# Fitting a nanobody to Immunity protein 10

A tyrosine sits on a strand of Immunity protein 10, from Burkholderiales, where two loops of our starting nanobody meet it. The surrounding site combines largely nonpolar strand residues with polar and acidic neighbours.

Target sequence: MSTFEFHANCVVTQDPNCEGHLVGFADQDAAQIYLMLQRAYEYDEQDRELGMDTYYVEWCNQENSGYGGIRQFSLHRNLAELVFDPDVSAELDGLHQVSISFELDENQFELLKQALQKIFENSDCLKI

Starting nanobody: EVQLVESGGGLVQAGGSLRLSCVASGITSGLLFMAWYRQPPGNERDWVATIFGGETKYADSVKGRFTVSRDNAKNTLYLQMNSLEPEDTATYYCWDVRRNIWGQGTLVTVSS

Folding the sequences together gives this model.
Amino acid sequence: MSTFEFHANCVVTQDPNCEGHLVGFADQDAAQIYLMLQRAYEYDEQDRELGMDTYYVEWCNQENSGYGGIRQFSLHRNLAELVFDPDVSAELDGLHQVSISFELDENQFELLKQALQKIFENSDCLKI
Amino acid sequence: EVQLVESGGGLVQAGGSLRLSCVASGITSGLLFMAWYRQPPGNERDWVATIFGGETKYADSVKGRFTVSRDNAKNTLYLQMNSLEPEDTATYYCWDVRRNIWGQGTLVTVSS
């Protein structure tokens, strides 16, 4: 069971070239510490059959990734705390919990909140 | 297999400009999370700039002078370098952060 903490000096809430919703938290100075969430606008039947009809999670590299499995995402004004189910934790290099600090102005925080609400549409893990 | 190839380096006078390119091959998705690093002669690699989704960030030493951009249709990352100084002399590397893949580097020499 591993718990990690980092400060995100880069918070991403959109990519105009992405065909879906995106939230990213990164320590750009270290560059190898990041958490990324994505959700496609639409899912086809193959996505549903493969369990890929939900949000995608990536931790620090593309090989540490999975679909769904966030038990709780608590969003505070300057802190995000995530707890992962054991199944997805196994896919994320054993990550069970991460605390991410950040500094955003009011408009940036509102954009983050809106992006997370889209990511977790039809999921009940987001606590604001 | 993904490969990154930098180009555009060379010798330039102080105050001049260069545009570096980093072409990615072997990918089927865009360049979501990319960075530029540089290694001055005899020193460690230093962070220069990052692009992650719609966000860009720069080291203090290059803010206002360097601009990172990308063209996902061409799988190419760019670094526009203006108002170059001798201290910008380094080998410049692009990095695909998600895949942890580095290019071979392109040498920039800024003379007085």
């Amino acid at each position: 069971m591993s718990t990690f903490e980092f400060h995100a000096n880069c918070v991403v809430t959109q990519d105009p070239n992405c065909e879906g919703h995106l939230v990213g938290f990164a320590d750009q100075d270290a560059a190898q510490i990041y958490l990324m969430l994505q959700r496609a606008y639409e899912y086809d039947e193959q996505d549903r059959e493969l369990g890929m009809d939900t949000y995608y999670v990536e931790w620090c590299n593309q090989e540490n990734s999975g679909y769904g499995g966030i038990r709780q995402f608590s969003l505070h004004r300057n802190l995000a705390e995530l707890v992962f189910d054991p199944d997805v934790s196994a896919e994320l290099d054993g990550l069970h919990q991460v605390s991410i600090s950040f500094e955003l102005d009011e408009n940036q925080f509102e954009l983050l909140k809106q992006a997370l609400q889209k990511i977790f549409e039809n999921s009940d893990c987001l606590k604001i | 297999e993904v490969q990154l190839v930098e180009s555009g380096g060379g010798l330039v006078q102080a105050g001049g400009s260069l545009r570096l390119s980093c072409v990615a091959s072997g990918i089927t998705s865009g360049l979501l999370f990319m960075a530029w690093y540089r290694q001055p002669p005899g020193n460690e690699r230093d962070w220069v700039a990052t692009i992650f989704g719609g966000e860009t960030k720069y080291a203090d030493s290059v803010k206002g002078r360097f601009t990172v951009s990308r063209d996902n249709a061409k799988n190419t990352l760019y670094l526009q370098m203006n108002s170059l100084e001798p201290e910008d002399t380094a080998t410049y590397y692009c990095w695909d952060v998600r895949r942890n893949i580095w290019g071979q580097g392109t040498l920039v020499t800024v003379s007085s």

All structures and binding effects here are computed, not measured. Numbering runs sequentially along each chain and follows no antibody scheme. Every replacement is in the binder, whose binding loops are CDR1, CDR2 and CDR3, and each mutant is built on and compared with the running best.

## CDR3 and the target's strands

Do p.Val97Phe and p.Arg98Asn disrupt association with the target?

Prediction: Yes, severely. Binder Val97 rests against target Tyr34, while binder Arg98 forms a salt bridge with target Glu58 and a backbone-to-backbone hydrogen bond with target Gln62. The mutant cannot be placed reliably, and either replacement could be responsible.

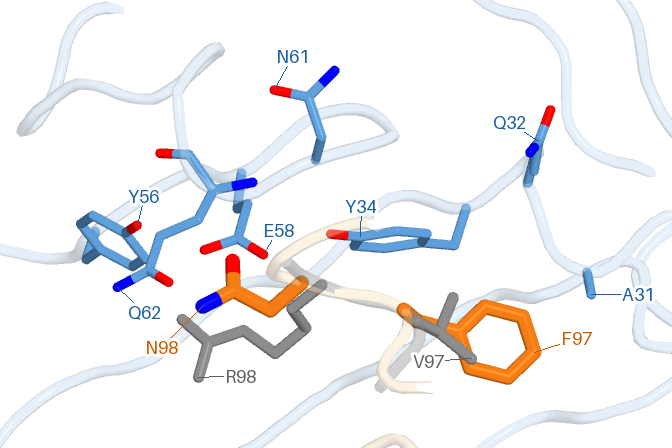
p.Val97Phe and p.Arg98Asn overlaid on the earlier pose, with old side chains gray, new ones orange and target residues, including Tyr34 and Glu58, blue. In every panel, a dashed line is a polar contact in that particular model; the text follows the consensus of the predictions, so the two can differ.

Do p.Phe52Asp and p.Arg98Asn make this a weaker binder?

Prediction: Yes, far weaker. Binder Phe52 covers a nonpolar patch of target Cys10, Val12, Gly24, Ala26 and Met36. Burying a charge there is probably costly, but the arginine is also gone, and no dependable pose emerges.

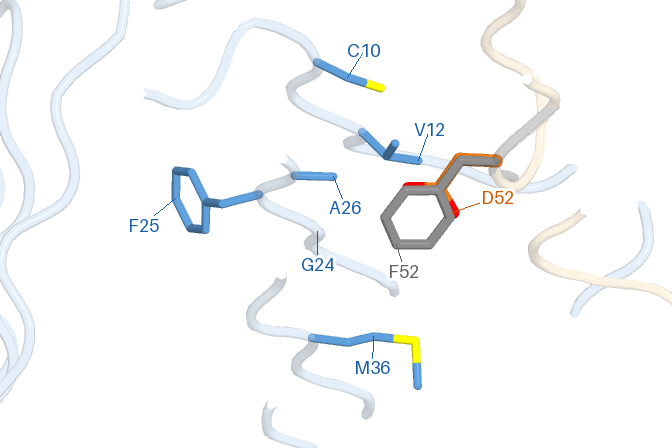
p.Phe52Asp overlaid on the earlier pose near target Cys10, Val12 and Met36.

Is p.Arg98Val an upgrade over the running best?

Prediction: No, it's a large downgrade. Valine is short and uncharged, so it cannot reproduce the salt bridge to target Glu58, and the binder's placement becomes uncertain.

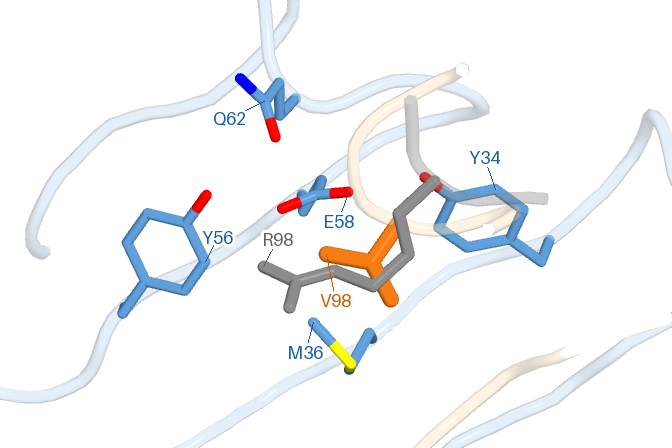
p.Arg98Val with target Glu58 and Gln62.

Does p.Arg98Asn alone disrupt association?

Prediction: Yes, severely, leaving no trustworthy pose. Polar asparagine fails as valine does, suggesting that target Glu58 calls for arginine's reach and positive charge. This replacement could by itself explain the losses in both earlier double mutants.

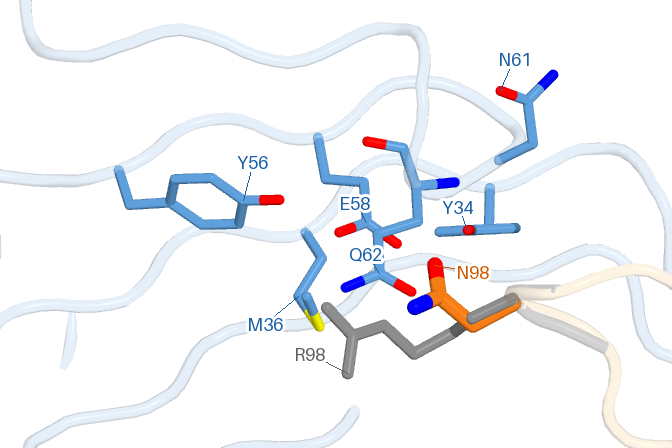
p.Arg98Asn overlaid on the earlier pose near target Glu58 and Gln62.

## CDR1 and the edge of CDR3

Do p.Leu32Met and p.Arg99Ser weaken the binder?

Prediction: No, it is about equivalent. Binder Leu32 touches target Leu22 and Met36, whereas methionine keeps only Leu22. Binder position 99 merely grazes target Gln62 with either side chain. The starting design remains the running best.

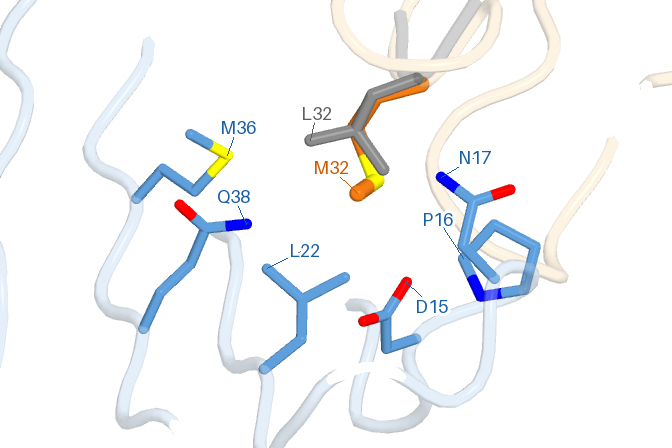
p.Leu32Met with target Leu22 and Met36.

Are p.Arg99Gly and p.Asn100His an upgrade?

Prediction: Yes, and both carry forward. Binder Asn100 has no steady partner, but histidine lies against target Asn61 and hydrogen bonds to it and to the backbone of target Cys60. Binder Gly99 still only brushes target Gln62, and binder Trp95 loses touch with target Ala31 and Gln32. The new hydrogen bonds plausibly help, although glycine's flexibility may also contribute.

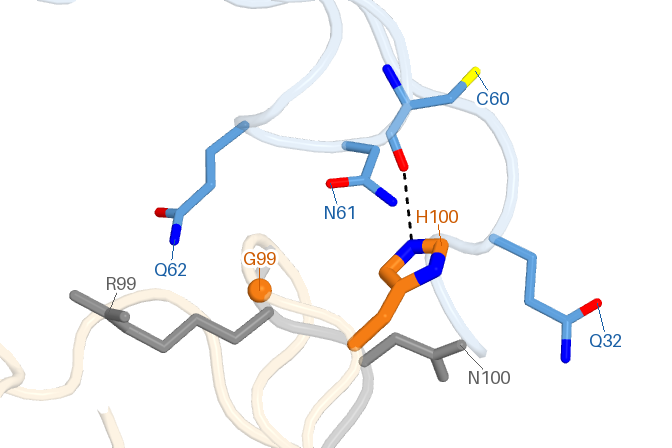
p.Arg99Gly and p.Asn100His with target Cys60, Asn61 and Gln62.

Do p.Phe33Trp and p.Arg98Asp disrupt association?

Prediction: Yes, severely, with no reliable pose. Binder Phe33 has no stable contact in the running best, while binder Arg98 touches target Met36 as well as Glu58 and Gln62. Aspartate would bring a negative charge toward the target's glutamate, a likely penalty that leaves the tryptophan's effect unknown.

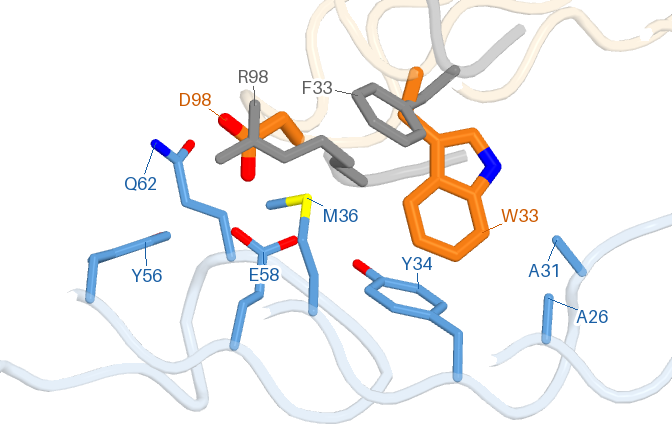
p.Phe33Trp and p.Arg98Asp with target Tyr34, Met36 and Glu58.

## CDR1, CDR2 and the target's Asp15 loop

Do p.Phe33Leu and p.Gly53Ser make this a weaker binder?

Prediction: Not weaker; stronger, in fact, and both join the running best. Binder Leu33 now meets target Tyr34, as does binder Arg98. Where binder Gly53 only skims target Val12, Gln14 and Pro16, serine nestles against Val12 and Asp15, hydrogen bonding to Asp15 and the Gln14 backbone. A small hydroxyl side chain seems well suited to this polar loop, though both replacements add contacts.

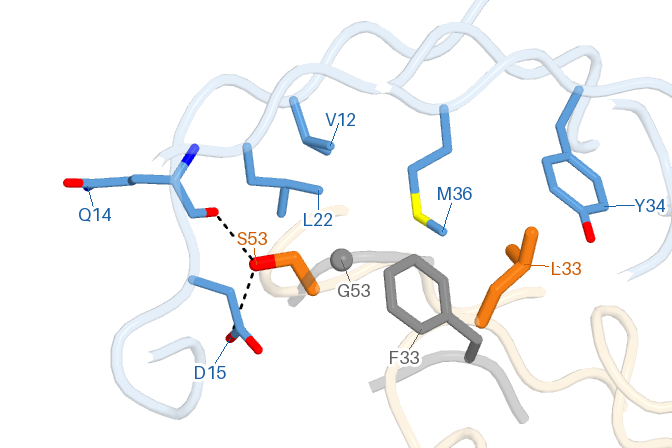
p.Phe33Leu and p.Gly53Ser with target Gln14, Asp15 and Tyr34.

Is p.Thr28Asp an upgrade?

Prediction: No, it's a sideways move and is not kept. Neither side chain makes lasting contact with the target, which probably explains the indifference.

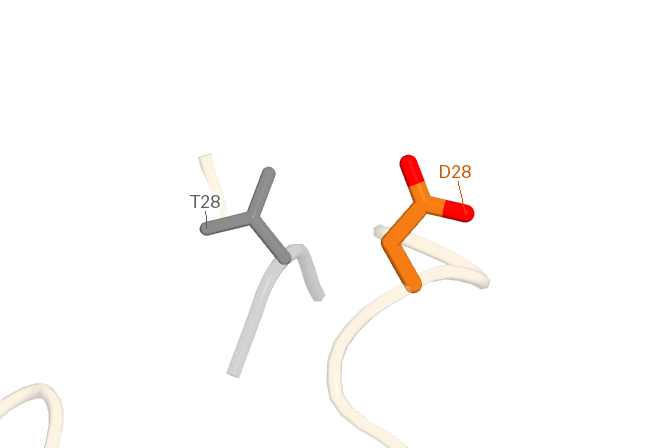
p.Thr28Asp, with the old binder overlaid on the new pose and no target residue close enough to draw.

Does p.Gly54Asp disrupt association?

Prediction: No, association is promoted, and the replacement is kept. Binder Gly54 has no steady partner, and the new aspartate sits near target Asp15, where like charges should repel. The contacts do not explain this gain.

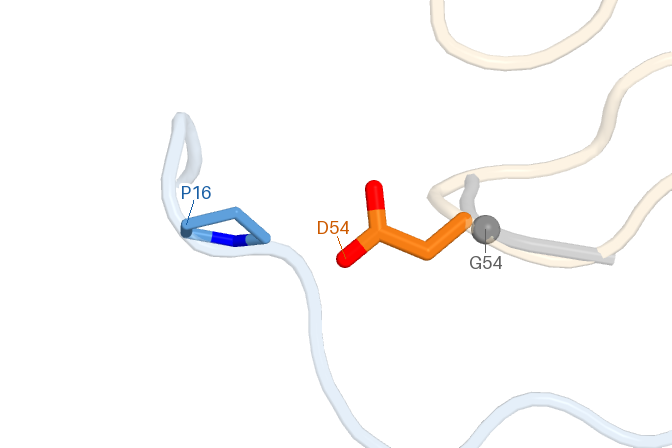
p.Gly54Asp with target Pro16.

## The nonpolar patch and target Tyr34

Do p.Thr50Tyr and p.Phe52Ala weaken the binder?

Prediction: Yes, greatly. In the running best, binder Thr50 hydrogen bonds to the backbone of target Asp29, and binder Phe52 spans the nonpolar patch. Tyrosine may crowd the first spot while alanine leaves the second uncovered, but the mutant offers no credible pose to inspect.

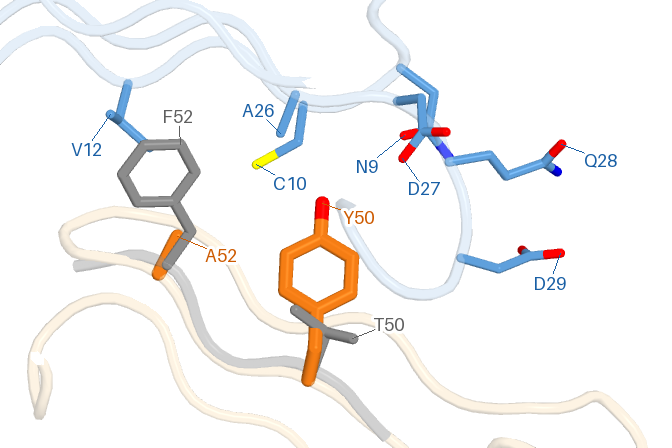
p.Thr50Tyr and p.Phe52Ala overlaid on the earlier pose near target Val12, Ala26 and Asp29.

Is p.Val97Met an upgrade?

Prediction: No, it's a downgrade. Binder Val97 fits against target Ala31 and Tyr34. Methionine keeps the tyrosine but trades Ala31 for target Gln32, suggesting that a compact side chain fits here better than a long, flexible one.

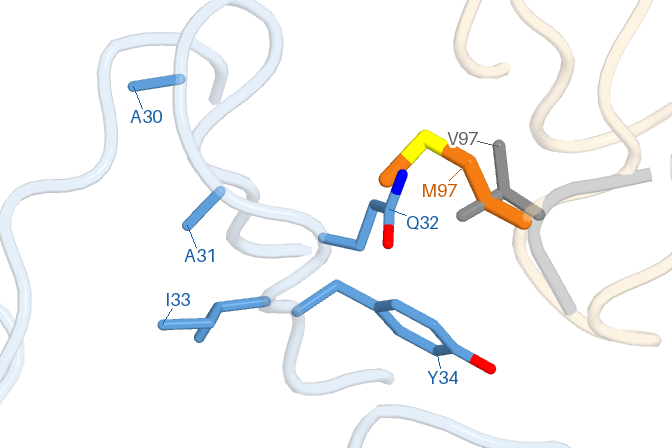
p.Val97Met with target Ala31, Gln32 and Tyr34.

Do p.Leu33Trp and p.Phe52Asp disrupt association?

Prediction: Yes, severely, and the binder's position is unresolved. Tryptophan may be too bulky where binder Leu33 meets target Ala31 and Tyr34, and aspartate is a poor chemical match for the nonpolar patch. Binder Arg98 is intact this time, but the two replacements still cannot be separated.

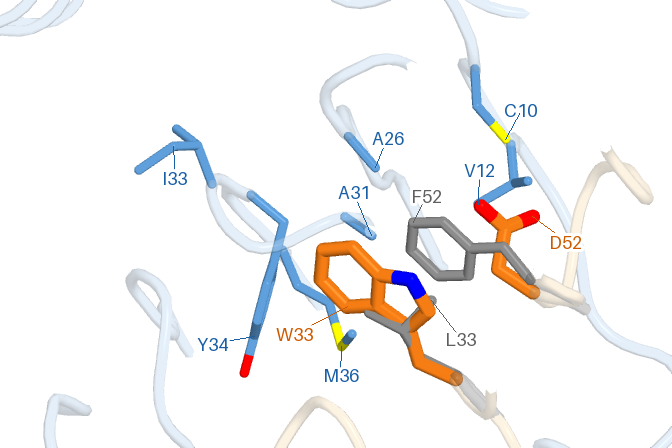
p.Leu33Trp and p.Phe52Asp overlaid on the earlier pose near target Val12, Ala31 and Tyr34.

Do p.Leu33Ile and p.Ser53Asn make this a weaker binder?

Prediction: Yes, far weaker. Binder Ile33 keeps target Tyr34 but loses Ala31. Binder Asn53 retains target Val12 and the Gln14 backbone bond, but gives up Asp15 for Pro16. Binder Leu32 makes the same swap, binder Arg70 loses its salt bridge to target Asp15, and binder Phe52 slips off target Met36. Two modest changes apparently unsettle the whole grip on Asp15.

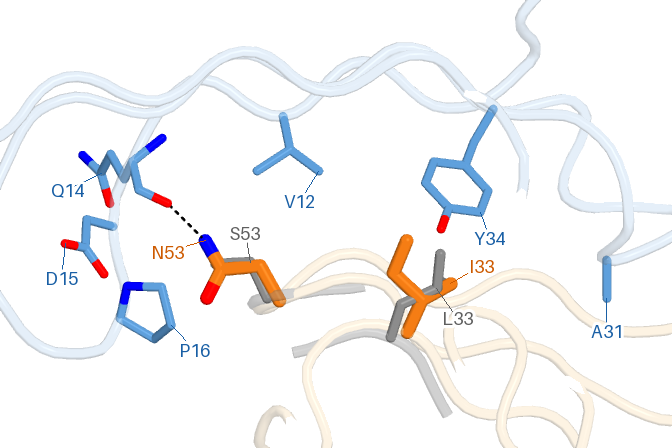
p.Leu33Ile and p.Ser53Asn with target Asp15, Pro16 and Tyr34.

Is p.Phe52Leu an upgrade?

Prediction: No, it's a downgrade. Leucine holds target Cys10 and Val12 but no longer reaches Gly24, Ala26 or Met36. Binder Trp47 gains contact with target Gln28, while binder Lys57 stops leaning on target Asn9. Being nonpolar seems insufficient here without the breadth of the ring.

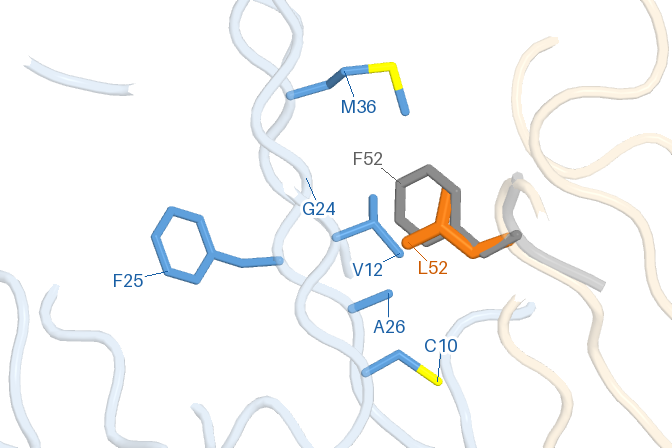
p.Phe52Leu with target Cys10, Val12, Ala26 and Met36.

Does p.Leu33Phe disrupt association?

Prediction: Yes, association is weakened. The restored phenylalanine keeps target Tyr34 but touches Ala26 in place of Ala31. Binder Leu32 loses target Asp15 and Leu22, and binder Ser53 loses its hydrogen bond to Asp15. This reversal isolates a benefit of leucine in the running best, perhaps because the larger ring displaces its neighbours.

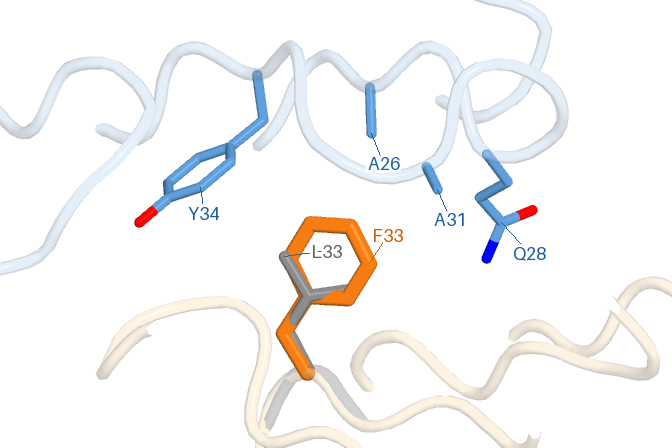
p.Leu33Phe with target Ala26, Ala31 and Tyr34.

## The whole interface

The overall best design carries p.Phe33Leu, p.Gly53Ser, p.Gly54Asp, p.Arg99Gly and p.Asn100His. It is predicted to bind far better than the start, with a confidently modelled interface.

Final nanobody: EVQLVESGGGLVQAGGSLRLSCVASGITSGLLLMAWYRQPPGNERDWVATIFSDETKYADSVKGRFTVSRDNAKNTLYLQMNSLEPEDTATYYCWDVRGHIWGQGTLVTVSS

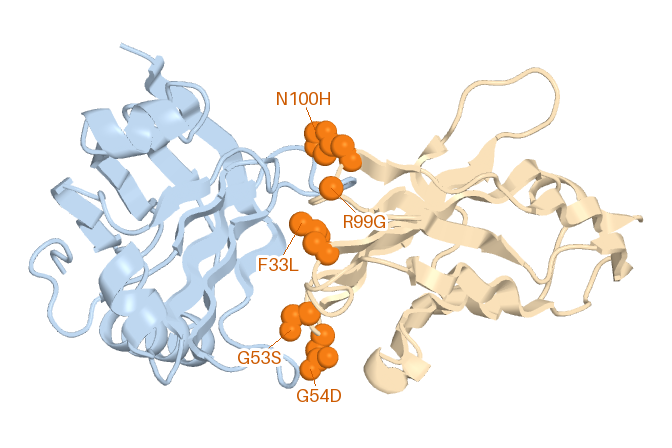
The final complex, with the target pale blue, the binder pale orange and side chains that differ from the start as orange spheres.

The predictions favor two anchors: a long, positive arginine at binder position 98 facing target Glu58, and a broad phenylalanine ring at binder position 52 over the nonpolar patch. Beside target Ala31 and Tyr34, they prefer the modest aliphatic side chains of binder Leu33 and Val97.

At the polar edges, they favor hydrogen bonding from binder Ser53 to the target's Asp15 loop and from binder His100 to the target's Cys60 backbone, though neither is tested alone. Binder Asp54 helps for reasons that remain unclear.

They argue against putting short neutral or acidic residues at binder position 98, shrinking or charging position 52, adding bulk at 33 or 97, and disturbing the contacts around target Asp15.